Substitutions in a minibinder against a B30.2/SPRY domain

The target was a B30.2/SPRY domain-containing protein from Percomorphaceae.

Target sequence: MKEKMEYMVSYTPLILNPNTAHPGLILYEGLTTMRVGDRQQLPDNPERFDHLYFALSSKGFDSGKHSWDVEVGDNRGWSLGVLAESDQRKGNIRSGLWGLGYSQGQYYAGSSADPEAALSVDKKYKRIRLNLDWAKGNLSFSDADTGKHIHTFTNTCSEKVFPFFATVIKYPIKLLPAKFSLSVKQNI

Starting minibinder sequence: DFEELFRLIRRLFRRLNRIRYSKNQRKKYERARRALRRLERRLRKLKKKVDEGDEEDEELYLMAELFKVFIRLTIPAVAKMIAQLEEEAEAESQ

Computed backbone of the complex, before any changes:
Amino acid sequence: MKEKMEYMVSYTPLILNPNTAHPGLILYEGLTTMRVGDRQQLPDNPERFDHLYFALSSKGFDSGKHSWDVEVGDNRGWSLGVLAESDQRKGNIRSGLWGLGYSQGQYYAGSSADPEAALSVDKKYKRIRLNLDWAKGNLSFSDADTGKHIHTFTNTCSEKVFPFFATVIKYPIKLLPAKFSLSVKQNI
Amino acid sequence: DFEELFRLIRRLFRRLNRIRYSKNQRKKYERARRALRRLERRLRKLKKKVDEGDEEDEELYLMAELFKVFIRLTIPAVAKMIAQLEEEAEAESQ
Repeated sequence: MKEKMEYMVSYTPLILNPNTAHPGLILYEGLTTMRVGDRQQLPDNPERFDHLYFALSSKGFDSGKHSWDVEVGDNRGWSLGVLAESDQRKGNIRSGLWGLGYSQGQYYAGSSADPEAALSVDKKYKRIRLNLDWAKGNLSFSDADTGKHIHTFTNTCSEKVFPFFATVIKYPIKLLPAKFSLSVKQNI
Repeated sequence: DFEELFRLIRRLFRRLNRIRYSKNQRKKYERARRALRRLERRLRKLKKKVDEGDEEDEELYLMAELFKVFIRLTIPAVAKMIAQLEEEAEAESQ
């Protein structure tokens, strides 16, 4: 049972790194929940975003297969994905982002490798599952409730990447706790 | 900031319009053109929302900044498509 679950995908519980968070983001519930709030007086340390309302996971990845779930609920302005370790934290992102965004009923997927496309989605997803296969350079997004595929980036990850989380409104987004896989494979 | 993004998009349109592509390249050319037109439309729509909104609407401002992240990522992706078309067209003209 446990071997089969480990063979499929390693679910990685994540927490937010408060040293990376834009000062306008409030992090709470054990660093698993974030929302826009009043700007805080925080250090302008090198790893902190100072323009974009982003925060990173405390864990980054340079190998393996990882999965994490994010509850976006009714949040109308968010983005999720991975950011290259070397990309800048001050000002705008340069090129090391692979992400899914949502703005007022429209889903977007974007990276510097592929032209941005509006996704043909007519259902609002409440929970997003991200799956990273670092070695293959694949990052995929799916509905965590149904398993329906949303989007896949290929040719990602030439260096260590960090899961990123962004929101621009007061409605929270939440990093969900680790879950057991419901898929069962034969022990062989 | 909007004007810089529009200037970059217009430069890409000028580059694309100068390409004398072969029939075999037509699909790639039209794909790049559609990507540029979609990008321009999204940026124009975003600017219109910002211009019509209250300057004190912080949520609108932050939404625009987040959306511009995707626009900024897309510009180099389209530029790469155009560069490939330029290279292929030059090779065929020799």

Every structure and binding outcome described here was predicted by computation, and none was measured.

The starting design served as the first template, the design against which mutants were compared. Glu65Gln/Leu73Trp replaced a glutamate hydrogen-bonded to target His51 and a leucine lying against target Ser95, Leu97 and Ser111. Introducing the pair lowered predicted binding. Gln65 only grazed His51, Trp73 met target Leu97, Gly99 and Gly110, and the binder shifted, suggesting that the indole was too bulky for the original pose.

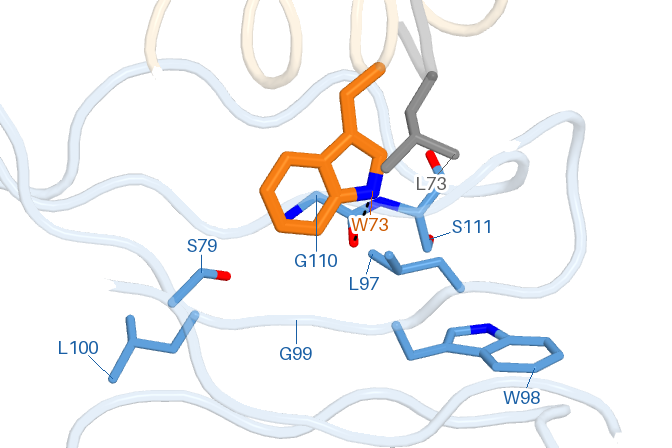
Leu73Trp near target Leu97, Gly99 and Gly110, with the old side chain gray, the new one orange and target residues blue. Only one of the repeated predictions is pictured each time, with dashes for its possible hydrogen bonds; a bond that most other predictions lack is treated as absent in the text.

Glu59Ile/Leu73Tyr changed the same leucine and a glutamate that formed a salt bridge with target Arg76 and touched Ile169. For this mutant, predicted binding was far lower. No reliable pose emerged, so the loss of charge pairing and the added bulk remained only possible explanations.

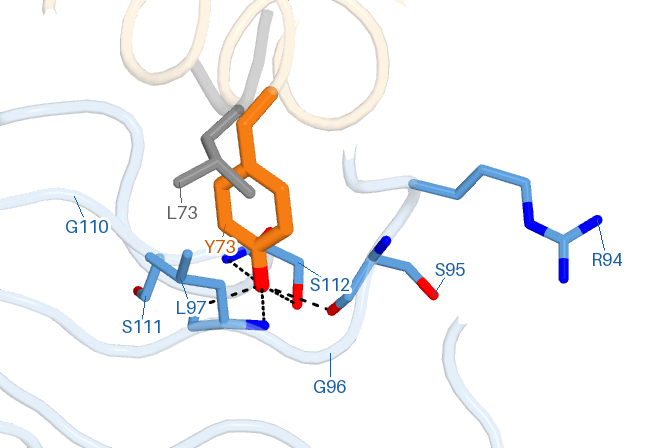
Leu73Tyr near target Ser95, Leu97 and Ser111.

Glu65Ser/Phe70Glu altered the partner of target His51 and a phenylalanine resting on the target's strands at Ser79, Gly99, Leu100, Gly101, Ala109 and Gly110. Its modelled binding fell far short of the template's. Ser65 made no lasting contact, and Glu70 reached only target Tyr108. Glycines leave a flat surface for a ring to cover, which a carboxylate probably suited poorly.

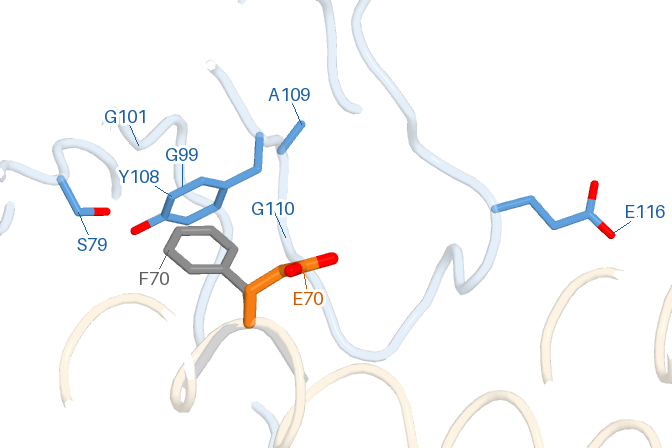
Phe70Glu near target Gly99, Gly101, Tyr108 and Gly110.

In Leu62Trp/Leu66Asn, both original leucines touched target Val168, with Leu62 also against Tyr53 and Leu66 against Trp78. The model indicated a much weaker interface. Both new residues retained only Val168, and binder Glu65 lost its hydrogen bond. A polar amide and a large ring may each have fitted this hydrophobic patch badly.

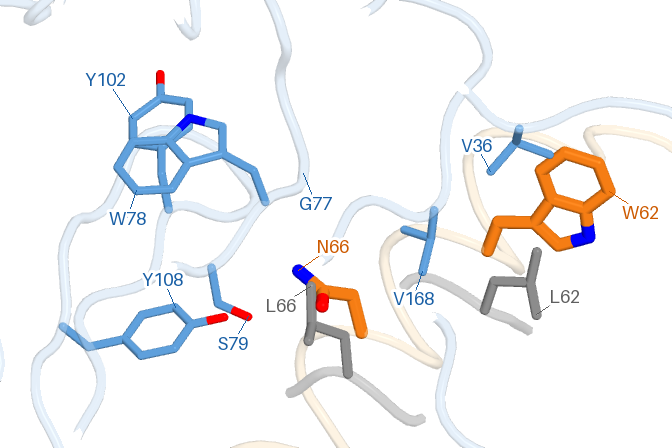
Leu62Trp/Leu66Asn near target Val36, Trp78 and Val168.

Tyr61Glu/Leu73Met replaced a tyrosine that brushed target His51 and the leucine beside target Ser95, Leu97 and Ser111. The substitutions brought a decline in predicted binding. Glu61 had no stable partner, and Met73 lost Ser95. Leucine's compact, branched shape seemed to fit better than the alternatives, although each had been paired with another change.

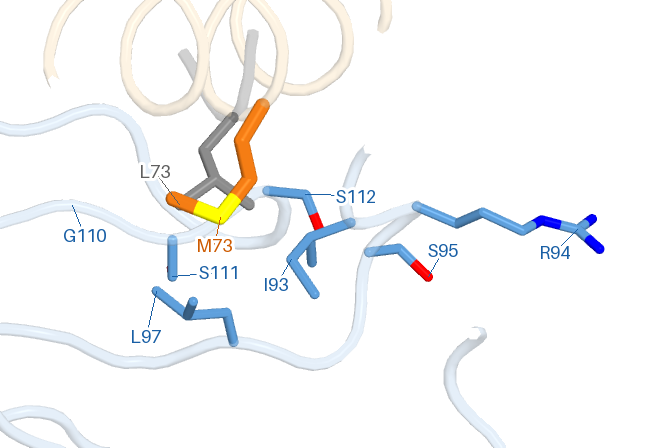
Leu73Met near target Ser95, Leu97 and Ser111.

Glu59Ser/Ala77Lys changed the partner of target Arg76 and an alanine nestled against target Ser112, Asp114 and Pro115. Computed binding was much lower. Ser59 formed no salt bridge, while Lys77 hydrogen-bonded to the backbone of target Ala113 and kept Pro115 but left Ser112 and Asp114. The new bond apparently could not offset the lost charge pair and close packing.

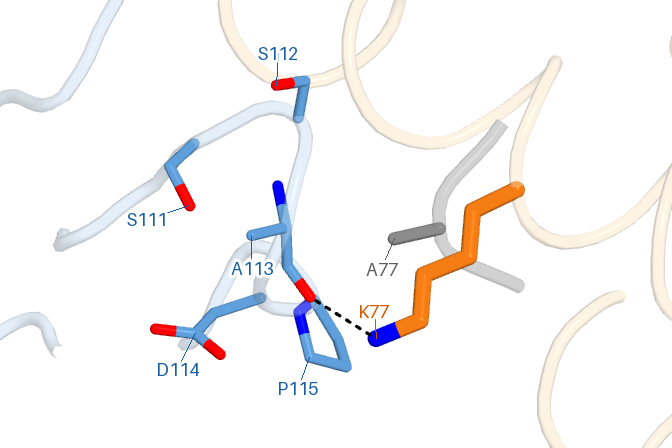
Ala77Lys beside the target loop from Ser111 to Pro115.

Leu62Arg/Phe67Ile replaced the leucine on target Tyr53 and Val168 and a phenylalanine on target Tyr108. This mutant outperformed the template in predicted binding and took its place. Arg62 kept the leucine's partners, added target Val36 and hydrogen-bonded to the Val168 backbone, while Ile67 lay against target Ser103 and Gln104. Binder Lys49 lost its hydrogen bond to Gln104. Arginine plausibly combined nonpolar packing along its stem with a bond at its tip, but its contribution was not isolated.

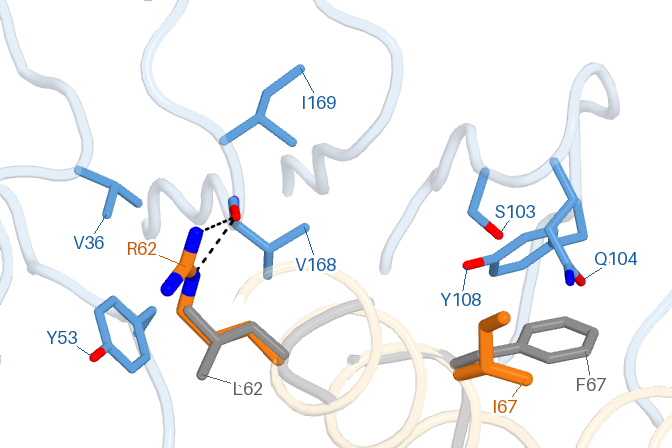
Leu62Arg/Phe67Ile near target Val36, Tyr53, Ser103 and Val168.

Pro76Val/Met81Gln changed a proline that skimmed target Ser112 and a methionine on target Pro115. The model indicated a stronger interface, and both substitutions joined the template. Val76 settled against Ser112 and Gln81 kept Pro115. Binder Ala35 also reached Pro115, and binder Lys80 hydrogen-bonded to the Ser112 backbone. Removing a proline may have regularized the helix along this loop, though either substitution could have contributed.

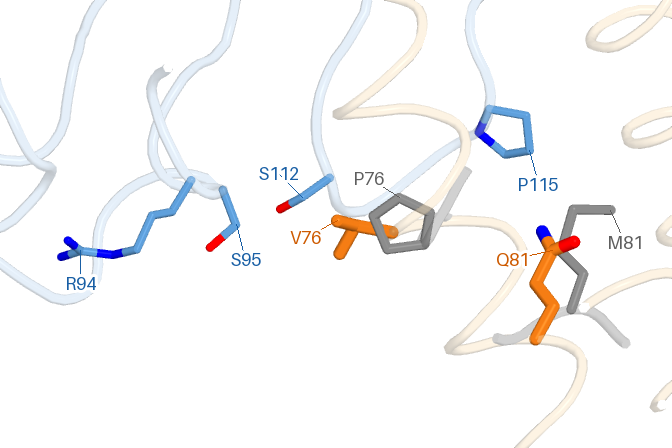
Pro76Val/Met81Gln near target Ser112 and Pro115.

Leu66Val/Phe70Val shortened a leucine now touching target Phe54, Trp78, Ser79 and Val168, and the phenylalanine over the target's glycine-rich strands. Introducing the valines produced a steep drop in predicted binding. Val66 made only glancing contacts, and Val70 met only target Tyr108. Hydrophobicity alone was apparently insufficient without the reach to cover this surface.

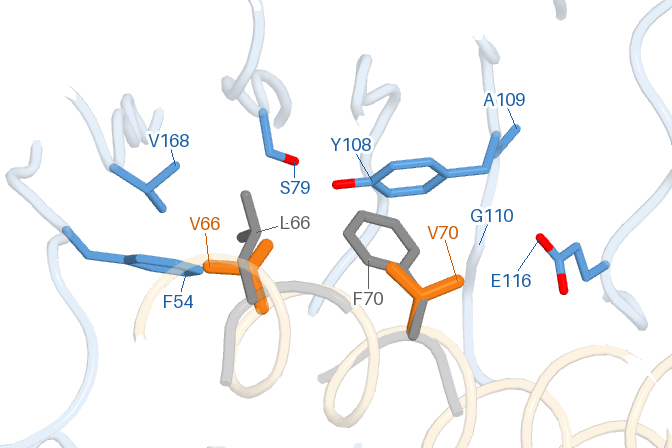
Leu66Val/Phe70Val near target Phe54, Ser79, Tyr108 and Gly110.

Lys49Tyr/Lys80Arg replaced one lysine that scarcely reached target Gln104 and another bonded to the backbone of target Ser112. Predicted binding held about steady, and the template was retained. Tyr49 remained marginal and Arg80 made the same bond, suggesting that either basic side chain could serve as the donor.

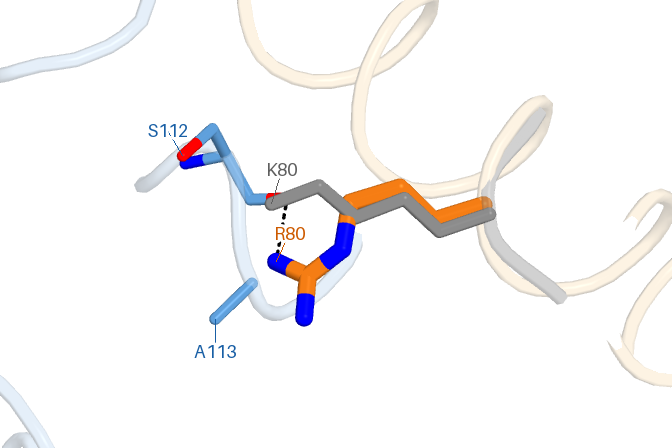
Lys80Arg near target Ser112 and Ala113.

Arg62Phe/Ile67Glu changed the arginine on target Val36, Tyr53 and Val168 and the isoleucine on target Ser103. The mutant underperformed the template in modelled binding. Glu67 gained a hydrogen bond to Ser103, but Phe62 lost Val36 and the Val168 backbone bond. As with tryptophan, a rigid ring seemed a poor fit at position 62.

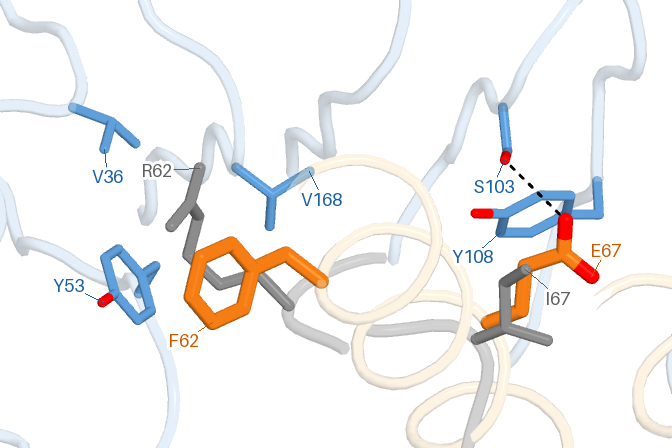
Arg62Phe/Ile67Glu near target Val36, Tyr53, Ser103 and Val168.

Lys49Glu/Gln81Glu altered the lysine at the fringe of target Gln104 and the glutamine on target Pro115. The model left the strength of the interface essentially unchanged, and the template stood. Both glutamates kept their predecessors' contacts, so charge appeared to matter little at these peripheral positions.

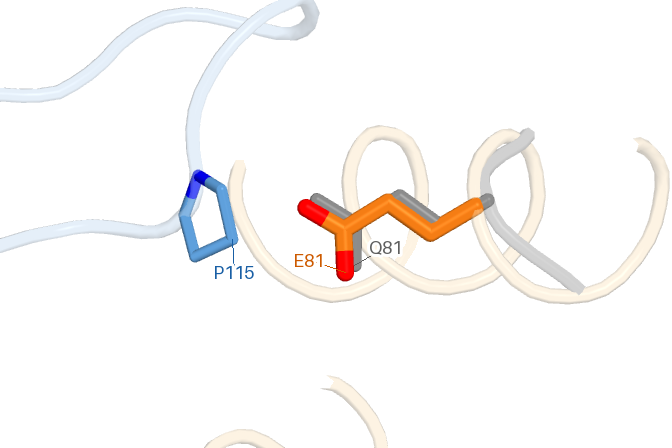
Gln81Glu beside target Pro115.

Arg33Glu/Ile67Glu combined a change at an arginine lacking any stable target contact with one at the isoleucine on target Ser103. Introducing them caused no real shift in predicted binding, and neither was kept. Glu33 stayed clear of the target, while Glu67 again hydrogen-bonded to Ser103. This tolerance pointed to Phe62 as the likelier cause of the decline in Arg62Phe/Ile67Glu.

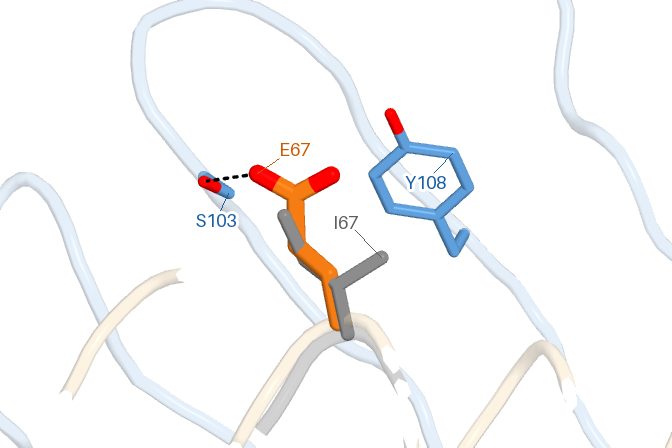
Ile67Glu near target Ser103 and Tyr108.

Arg62Leu/Met63Glu replaced the arginine bonded to the backbone of target Val168 and a methionine against target Gly77, Ser103 and Val168. Computed binding was about level, leaving the template in place. Leu62 lost the bond but still touched target Val36, Tyr53 and Val168, while Glu63 lay against Ser103 and bonded to the backbone of target Gln104. One hydrogen bond may have compensated for the other, or packing may have mattered more at position 62 than the bond did.

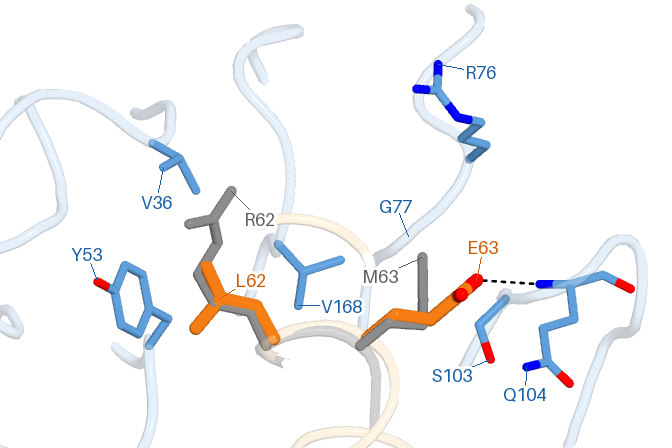
Arg62Leu/Met63Glu near target Val36, Tyr53, Gln104 and Val168.

Met63Phe/Ile67Glu changed that methionine and the isoleucine on target Ser103. The mutant's predicted binding paralleled the template's, and it was not adopted. Phe63 kept the methionine's partners and added target Arg76, Gln104 and Ile169, and Glu67 bonded to Ser103. The contacts did not explain why broader packing brought no gain.

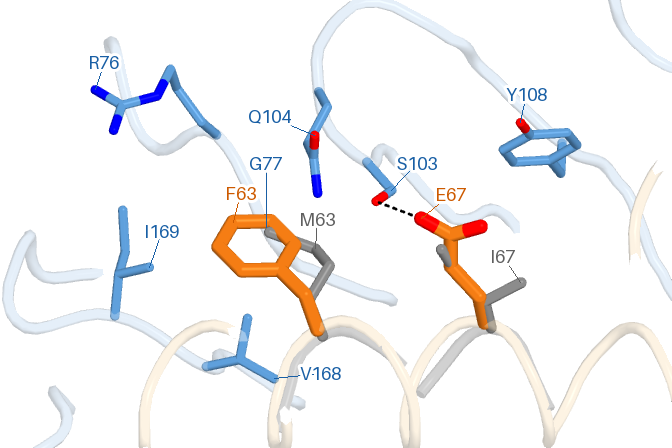
Met63Phe/Ile67Glu near target Arg76, Ser103, Gln104 and Ile169.

Glu59Arg/Arg62Phe replaced the glutamate paired with target Arg76 and the arginine on target Val36, Tyr53 and Val168. The model indicated a greatly weakened interface. Arg59 only brushed target Val168 and Ile169, and Phe62 again lost Val36 and the backbone bond. The fall exceeded that of the earlier Phe62 mutant, consistent with an added cost from losing the salt bridge and placing a positive charge near Arg76.

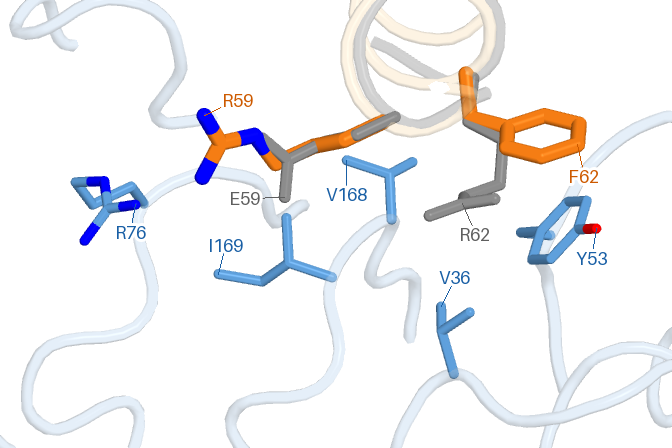
Glu59Arg/Arg62Phe near target Tyr53, Arg76 and Val168.

The best design overall was Leu62Arg/Phe67Ile/Pro76Val/Met81Gln, which had a confidently modelled interface and far better predicted binding than the starting design.

Final sequence: DFEELFRLIRRLFRRLNRIRYSKNQRKKYERARRALRRLERRLRKLKKKVDEGDEEDEELYRMAELIKVFIRLTIVAVAKQIAQLEEEAEAESQ

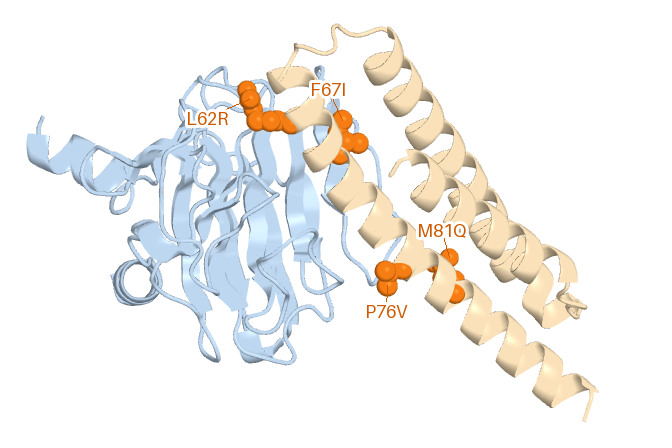
The final complex, with the target pale blue, the binder pale orange and the side chains that differ from the start as orange spheres.

The binder's third helix carried most of the interface, and because substitutions came in pairs, the preferences at its individual positions remained inferences. The predictions favored hydrophobic side chains of the right size at its center: Leu66 against target Phe54, Trp78 and Val168, Phe70 over the target's glycine-rich strands, and Leu73 beside target Leu97. Shorter or polar residues at 66 and 70, and aromatics or methionine at 73, appeared only in mutants predicted to bind less well.

Around this core, the predictions favored an acidic residue at 59 facing target Arg76, Glu65 bonded to target His51, and arginine or possibly leucine at 62, where aromatic rings were best avoided. Along the target loop from Ser112 to Pro115, they favored a small Ala77, a hydrogen-bond donor at 80, and valine in place of proline at 76 together with glutamine or glutamate at 81. Binder positions 33, 49, 63 and 67 tolerated varied chemistry, and extra contacts at 63 and 67 did not by themselves improve predicted binding.